# An antibody Fv against archaeal translation initiation factor 1A

Target, archaeal translation initiation factor 1A: MAESSKKNKKGNRHSHNRPDEKIRLPKGEELFGIVDTRLGMGKSRIRCSDGKERICRVPGALKRRLWVRPNNIVIIKPWEYEGDRKGDILFNYTPIQIKWLKKEGHLKELLEQEEF

Starting Fv: VH: QVQLVQSGAEVKKPGSSVKVSCKASGYTFSKYWTHWVRQAPGQGLEWMGIIRALDRLKYYNQRFKGRVTITADESTSTAYMELSSLRSEDTAVYYCARELYSDDDEEYWGQGTLVTVSS VL: DIVMTQTPLSLSVTPGQPASISCRSSSSVEDLLGNNYLHWYLQKPGQSPQLLIYKASNRASGVPDRFSGSGSGTDFTLKISRVEAEDVGVYYCMQDEFTPITFGQGTKLEIK

Predicted complex (target, then binder):
């Protein structure tokens, strides 16, 4: 639907699927993250929206469906133990979805703001 | 003991604004999502928006765009919802709720705040 | 917006008898890990809503085992194996896989 309020600003009106209707967002303990570097063995260093860096991996159930590269924007879930330093990567956003997330201001903390 | 305590009932005139508070206790406020949900008399539940203070992430229902502002104050563990340009159809009970964390915990709701908009 | 459609909207049940409520979403609320972000709430008369079932089939803390949830994707069911007097109220399904978070219309359960 949506609408949602953003349509006439997106400039894309016909036949287009509206990505904002089905964009997955962080919920629960989940955070936005940006992939910094790949560390091998299925692990990546992720800078998370709460300001912490974590070593995260793609869970086994998702290994064939979920691929990450540096500078991708992802959803991560911190582990129950060592969650300040480790997590699972649960979702990887497409470029279109990232554009929408930036427009909505959702990536503001993740993209880091300069301070006075 | 987890608790969400909301500000008291309000009577407002059309065109004015209302700001409802929701004070949280018994948990680390910044780590949990706080929802705002309203319910007009005799009607169902309508989600207004959500905020997490940890990373200042907030989402709004588009139906309220431009009229609702949701904020949080970590120092007082208090969430706020302000609805402007009030209309009679904004008469409702407004609830805050803490979202379930790590699955199987109990979800907590405030007691509700009745906002009546009448001429 | 994902529309959540409940059936029936009203239900009259003799105490001790089962009840069943259906919830359908206009799009799948299942993620790639198989989690269904569909939840059930009960609002008893004069009270705030309370969580009954989260992620389609998990009972919230303190919820009796006569309540069960099932389903996946777009079709979900809440069942009460033996309705009791304290079960009176309005039942809502809710999805939070996608924003905006949306509720079903509610199903009012009454005792016959």
């Amino acid at each position: 639907m949506a609408e949602s309020s953003k349509k006439n600003k997106k400039g894309n009106r016909h036949s287009h699927n509206r990505p904002d209707e089905k964009i997955r967002l962080p919920k629960g303990e989940e955070l936005f993250g940006i992939v910094d570097t790949r560390l091998g063995m299925g692990k990546s260093r992720i800078r998370c929206s709460d300001g912490k860096e974590r070593i995260c991996r793609v869970p086994g159930a998702l290994k064939r469906r979920l691929w990450v590269r540096p500078n991708n924007i992802v959803i991560i879930k911190p582990w129950e133990y060592e969650g300040d330093r480790k997590g699972d990567i649960l979702f990887n956003y497409t470029p279109i979805q990232i554009k929408w997330l930036k427009k909505e201001g959702h990536l503001k903390e993740l993209l880091e703001q300069e301070e006075f | 003991q987890v608790q969400l305590v909301q500000s008291g009932a309000e009577v407002k005139k059309p065109g004015s604004s209302v700001k409802v508070s929701c004070k949280a206790s018994g948990y680390t406020f910044s780590k949990y999502w706080t929802h705002w949900v309203r319910q007009a008399p005799g009607q169902g539940l309508e989600w207004m928006g959500i905020i997490r203070a940890l990373d200042r992430l907030k989402y709004y229902n588009q139906r309220f765009k431009g009229r609702v502002t949701i904020t949080a104050d970590e120092s007082t563990s208090t969430a706020y919802m302000e609805l402007s340009s009030l209309r009679s159809e904004d008469t409702a009970v407004y609830y805050c709720a803490r979202e379930l964390y790590s699955d199987d915990d109990e979800e907590y709701w405030g007691q509700g705040t009745l906002v009546t908009v009448s001429s | 917006d994902i529309v959540m459609t409940q059936t029936p909207l009203s239900l009259s049940v003799t105490p001790g008898q089962p009840a069943s409520i259906s919830c359908r979403s206009s799009s799948s609320v299942e993620d790639l890990l198989g989690n269904n972000y569909l939840h059930w709430y009960l609002q008893k008369p004069g009270q705030s809503p309370q969580l009954l079932i989260y992620k389609a089939s998990n009972r919230a803390s303190g919820v009796p085992d006569r309540f069960s949830g099932s389903g996946s994707g777009t079709d979900f069911t809440l069942k009460i194996s033996r309705v009791e007097a304290e079960d009176v109220g309005v039942y809502y399904c809710m999805q939070d896989e996608f924003t905006p978070i949306t509720f079903g219309q509610g199903t009012k359960l009454e005792i016959k």

The site centred on the target's Lys22–Glu30 loop, flanked by Ser49 and Asp50 under the heavy chain and helical Leu62 under the light chain. All structures and effects on binding came from computational prediction, not laboratory tests.

Binder residues carry H: (heavy) or L: (light), target residues have no prefix, and numbering is sequential along each chain. Each mutant was compared with the template, the best design so far, and replaced it only by ranking higher.

## The heavy-chain loops and the Leu62 patch

The predicted interaction of H:Tyr101Gln + H:Ser102Gly kept roughly the template's strength. H:Tyr101 had rested against Glu29, whereas glutamine hydrogen-bonded to the Gly28 backbone. Glycine gave up the serine's hydrogen bond to Glu29, and L:Ser27 lost its bond to Lys22, so gains and losses may have cancelled.

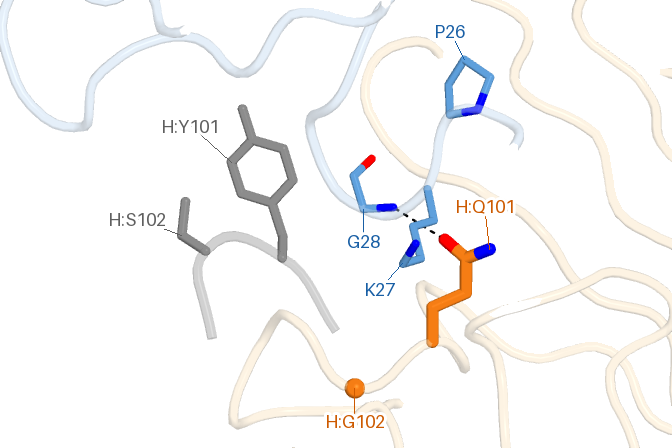
H:Tyr101Gln + H:Ser102Gly near Pro26, Lys27 and Gly28, with the old binder overlaid on the new pose (old side chains gray, new orange, target blue). The close-ups each come from a single predicted structure, whose polar contacts are dashed; the text follows the consensus of the predictions, so the two can differ.

H:Asp55Thr weakened predicted binding. Aspartate had both touched and hydrogen-bonded to Ser49, while threonine only touched it. Despite new contacts elsewhere, the carboxylate appeared to suit this hydroxyl better.

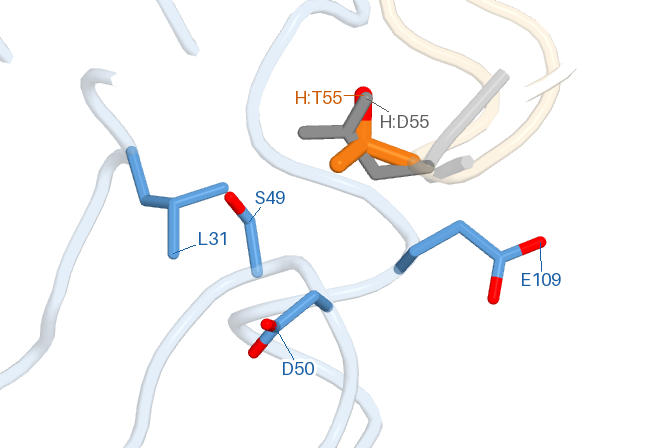
H:Asp55Thr with Leu31, Ser49, Asp50 and Glu109.

The L:Leu33Asp mutant underperformed the template by a wide margin in the model. Leucine had lain against Leu62, and the mutant could not be placed reliably. A charge beside that hydrophobic residue was plausibly costly.

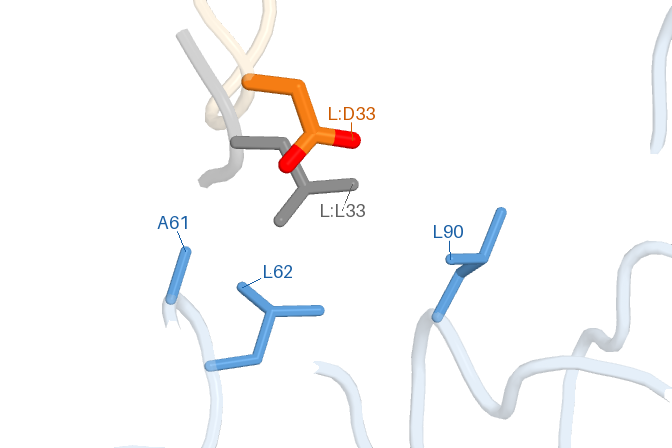
L:Leu33Asp with Ala61, Leu62 and Leu90.

With L:Leu33His + L:Thr99Ser, computed binding came out weaker than the template's. Histidine left Leu62 and only grazed Leu90, while serine, lacking threonine's methyl group, scarcely reached Leu25. Either loss of nonpolar contact could have been responsible.

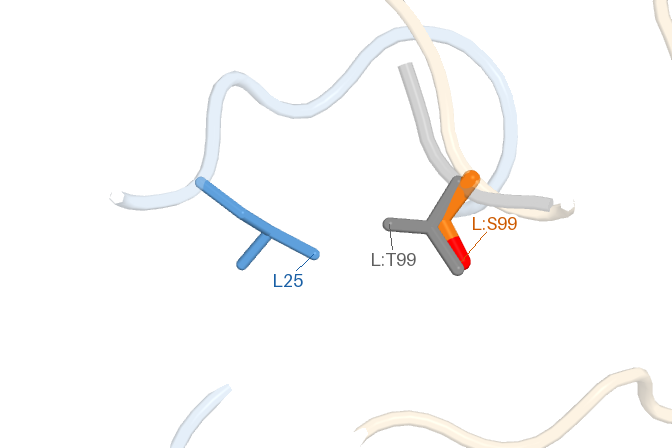
L:Thr99Ser beside Leu25.

The modelled interaction of H:Asp55His + H:Tyr59Leu lost much of the template's strength. The original residues had hydrogen-bonded to Ser49 and the Pro26 backbone respectively, with the tyrosine also touching Leu25 and His106. No dependable pose emerged, and the mutations' effects could not be separated.

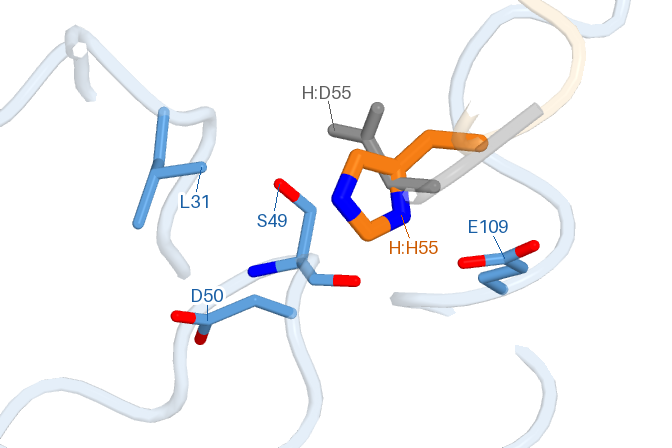
H:Asp55His with Leu31, Ser49, Asp50 and Glu109.

H:Ser102Leu weakened computed binding. Serine had hydrogen-bonded to Glu29, which a leucine side chain cannot do. Since glycine had been tolerated here alongside H:Tyr101Gln, nonpolar bulk may have mattered more than the missing hydroxyl, though the mutant's placement was uncertain.

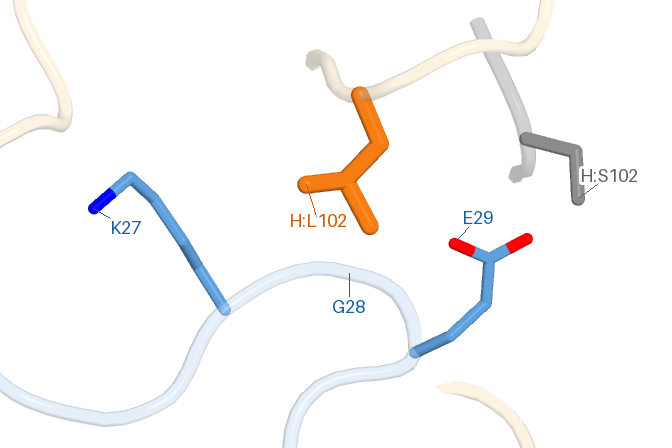
H:Ser102Leu overlaid on the template's pose, with Lys27, Gly28 and Glu29.

## Around Lys27 and its flanks

The H:Trp33Ile + L:Asp96Ser mutant outperformed the template in the prediction and replaced it. Isoleucine stayed against Lys27 and Gly28 but lacked tryptophan's Pro26 contact and its hydrogen bond to the Gly28 backbone. L:Ser96, like the aspartate, only brushed Lys27. Elsewhere, H:Tyr59 reached Trp100, H:Tyr101 met Lys27, and H:Asp103 formed a salt bridge with Lys77. The interface may have settled more favorably, but neither mutation could be credited alone.

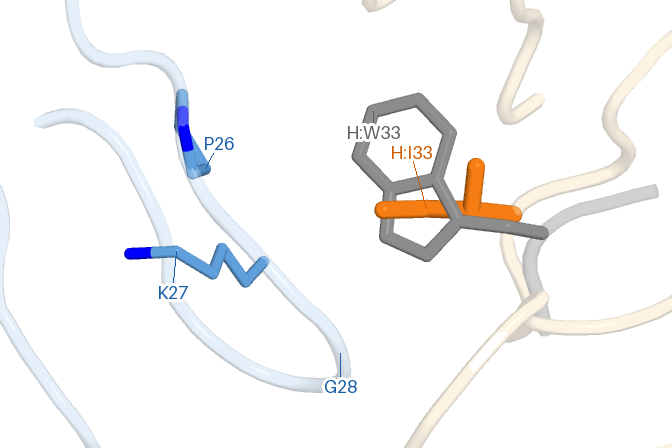
H:Trp33Ile with Pro26, Lys27 and Gly28.

With L:Leu32Ile + L:Tyr37Ser, predicted binding came out weaker than the new template's. Isoleucine kept the Leu62 contact and exchanged packing against Arg65 for a hydrogen bond from its own backbone. Serine hardly reached Lys27, where tyrosine had packed. Aromatic rings cover lysine's long side chain well, so that loss was a plausible cause.

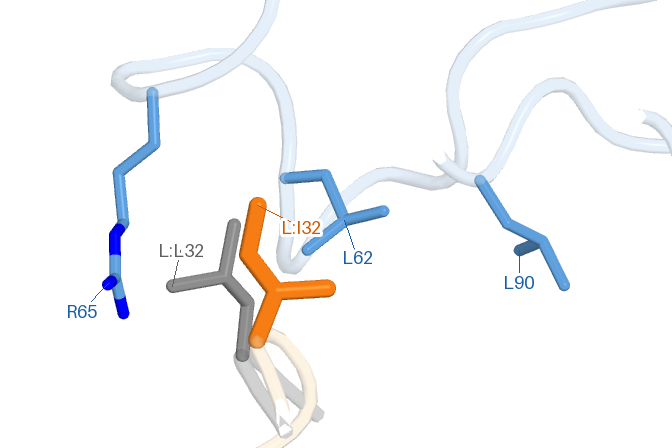
L:Leu32Ile with Leu62, Arg65 and Leu90.

The computed interaction of H:Tyr101Gly gained strength over the template, and the mutation was carried forward. Tyrosine had leaned on Lys27, whereas glycine made no lasting contact. H:Glu99 now hydrogen-bonded to the Gly28 backbone and H:Ser102 to Glu29, although the Lys77 salt bridge disappeared. A small, flexible residue may have let its CDR-H3 neighbours fit better.

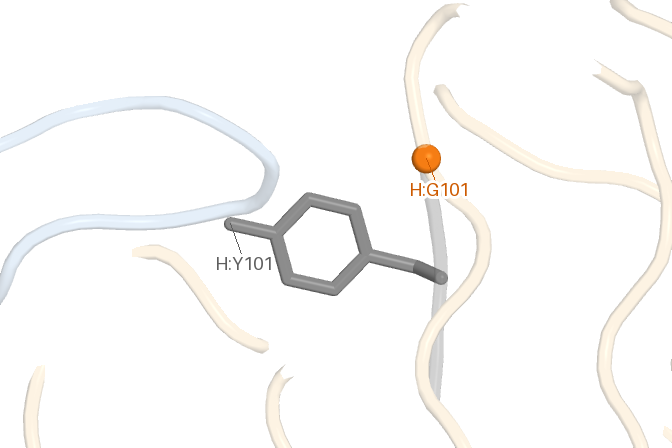
H:Tyr101Gly with the old binder overlaid on the new pose and no target residue near enough to draw.

H:Asp55Phe + H:Tyr59Phe greatly weakened predicted binding. The pair removed the carboxylate that had bonded to Ser49 and the hydroxyl of the ring lying against Leu25 and His106. Lost polar groups or crowding near Ser49 might explain this, but there was no trustworthy pose to inspect.

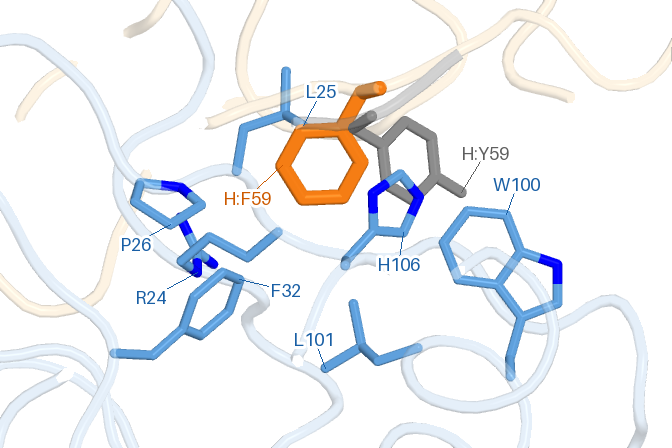
H:Tyr59Phe amid residues including Leu25, Pro26, Trp100 and His106.

The L:Asp31Gln + L:Tyr37Thr mutant fell far below the template in the model. Aspartate had only skimmed Arg24, and glutamine skimmed both Arg24 and Lys27. Threonine largely lost tyrosine's contact with Lys27, and L:Phe98 came away from Arg24. Losing the ring again looked costly, though removing a negative charge near this basic loop may have contributed.

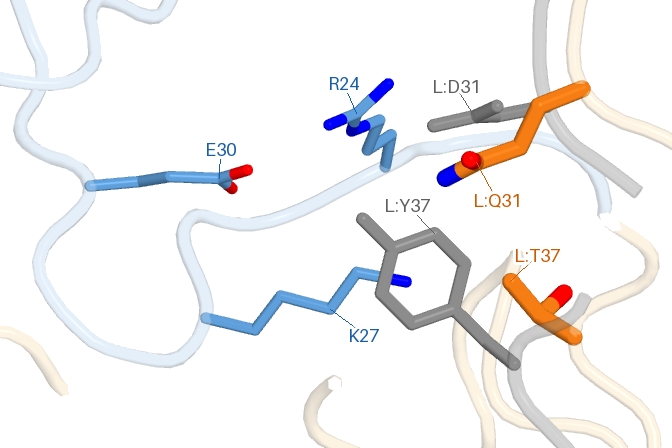
L:Asp31Gln + L:Tyr37Thr with Arg24, Lys27 and Glu30.

## CDR-L3 and CDR-H2

With L:Ser96Ile + L:Thr99Ala, modelled binding came out stronger, and this mutant became the template. Isoleucine lay against Lys27, which serine had hardly reached. Alanine lost threonine's side-chain hydrogen bond to the Ile23 backbone but kept the bond between the backbones and the Leu25 contact. H:Tyr59 shifted from His106 to Ile23, H:Lys58 met His106, and H:Arg56 lost a salt bridge to Glu109. Better cover for the hydrocarbon stem of Lys27 was a plausible benefit, although neither mutation was tested alone.

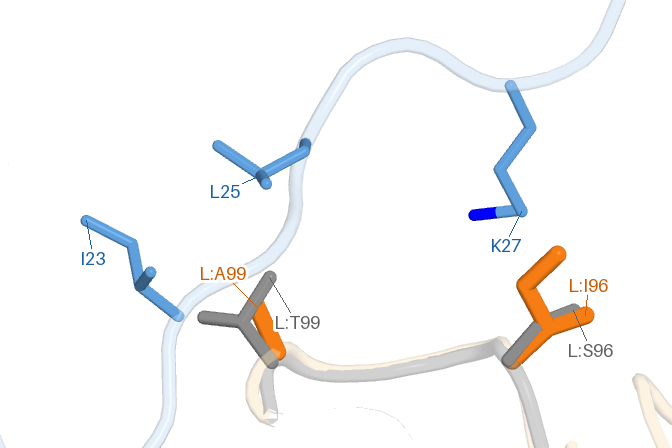
L:Ser96Ile + L:Thr99Ala with Ile23, Leu25 and Lys27.

The predicted interaction of L:Phe98Arg lost strength against the template. Arginine touched Lys22, Ile23 and Arg24 as phenylalanine had, and L:Asp31 even gained a salt bridge to Arg24, though H:Lys58 left His106. The contacts did not clearly explain the result, but a positive charge among basic residues may have been unfavorable.

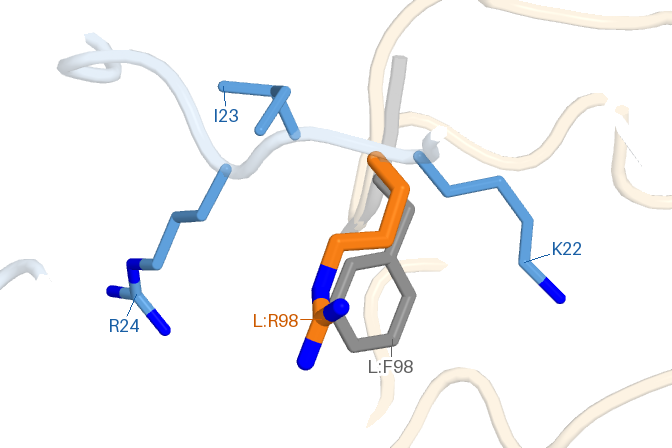
L:Phe98Arg with Lys22, Ile23 and Arg24.

H:Asp55Tyr + L:Glu97Gln sharply weakened computed binding. Tyrosine gave up the Ser49 hydrogen bond and lay against Leu31 and Asp50, while H:Leu54 lost its Asp50 contact. Neutral glutamine replaced the Lys27 salt bridge with a hydrogen bond from its own backbone. Either missing carboxylate could have mattered.

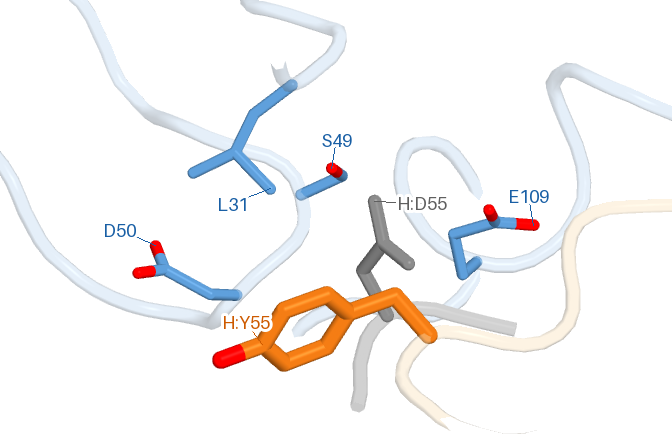
H:Asp55Tyr with Leu31, Ser49, Asp50 and Glu109.

The H:Arg56Asn mutant performed like the template in the prediction and was not kept. Arginine had only grazed Leu107, Leu110 and Gln113, whereas asparagine hydrogen-bonded to Glu109. That gain was perhaps offset as H:Lys58 left His106 and H:Tyr59 left Leu101.

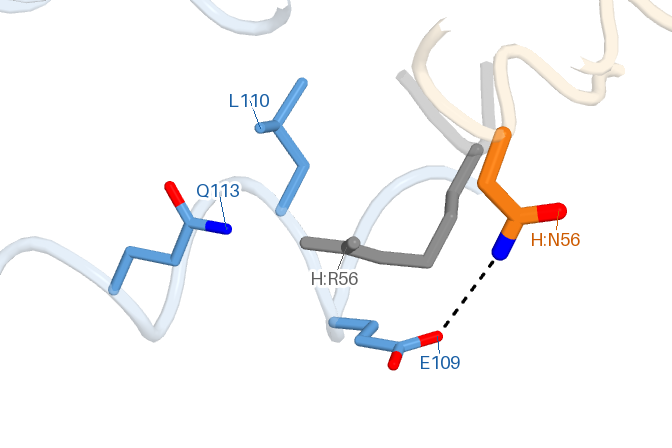
H:Arg56Asn with Glu109, Leu110 and Gln113.

With H:Tyr59Leu + L:Ser27Thr, predicted binding came out weaker than the template's. Tyrosine had nestled against Ile23, Leu25 and Leu101 and hydrogen-bonded to Trp100, while leucine reached only Leu25 and Glu104. Threonine met Lys22 more fully than serine had, and L:Glu97 gained a salt bridge to Arg24, but these apparently could not replace the ring and its hydroxyl.

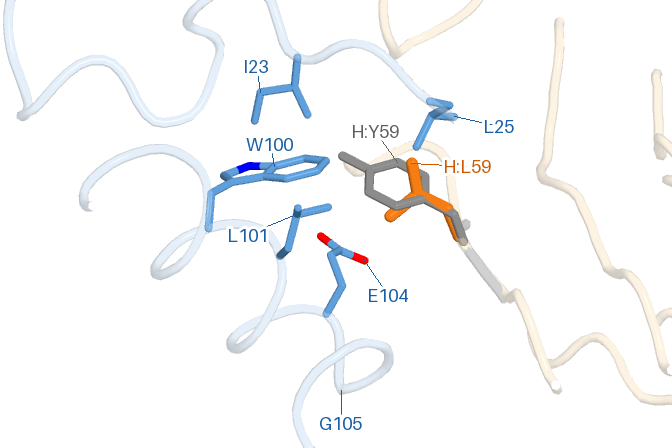
H:Tyr59Leu with Ile23, Leu25, Trp100, Leu101 and Glu104.

## The whole interface

The best design combined H:Trp33Ile + H:Tyr101Gly + L:Asp96Ile + L:Thr99Ala. It ranked far above the start, with a confidently predicted interface.

Its sequence: VH: QVQLVQSGAEVKKPGSSVKVSCKASGYTFSKYITHWVRQAPGQGLEWMGIIRALDRLKYYNQRFKGRVTITADESTSTAYMELSSLRSEDTAVYYCARELGSDDDEEYWGQGTLVTVSS VL: DIVMTQTPLSLSVTPGQPASISCRSSSSVEDLLGNNYLHWYLQKPGQSPQLLIYKASNRASGVPDRFSGSGSGTDFTLKISRVEAEDVGVYYCMQIEFAPITFGQGTKLEIK

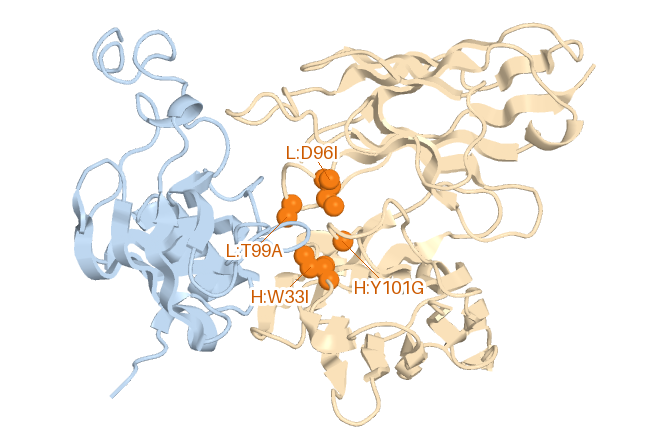
The final complex, with the target pale blue, the binder pale orange and side chains differing from the start as orange spheres.

The predictions favored surrounding Lys27 with an acid for its charge, L:Glu97, and aromatic or aliphatic side chains for its stem, L:Tyr37, L:Ile96 and H:Ile33. Along the same loop, they favored aromatic L:Phe98, small L:Ala99 and flexible H:Gly101, with hydrogen bonds from H:Arg52, H:Glu99 and H:Ser102. On the flanks, they preferred H:Asp55 as a hydrogen-bond acceptor for Ser49, H:Tyr59 spanning Leu25 and Trp100, and hydrophobic L:Leu32 and L:Leu33 against Leu62.

They disfavored negative charge beside Leu62, positive charge at L:98, nonpolar bulk at H:102 and loss of the H:55 carboxylate. Replacing H:Tyr59, L:Tyr37 or L:Glu97 also looked unfavorable, though that evidence came only from paired mutations.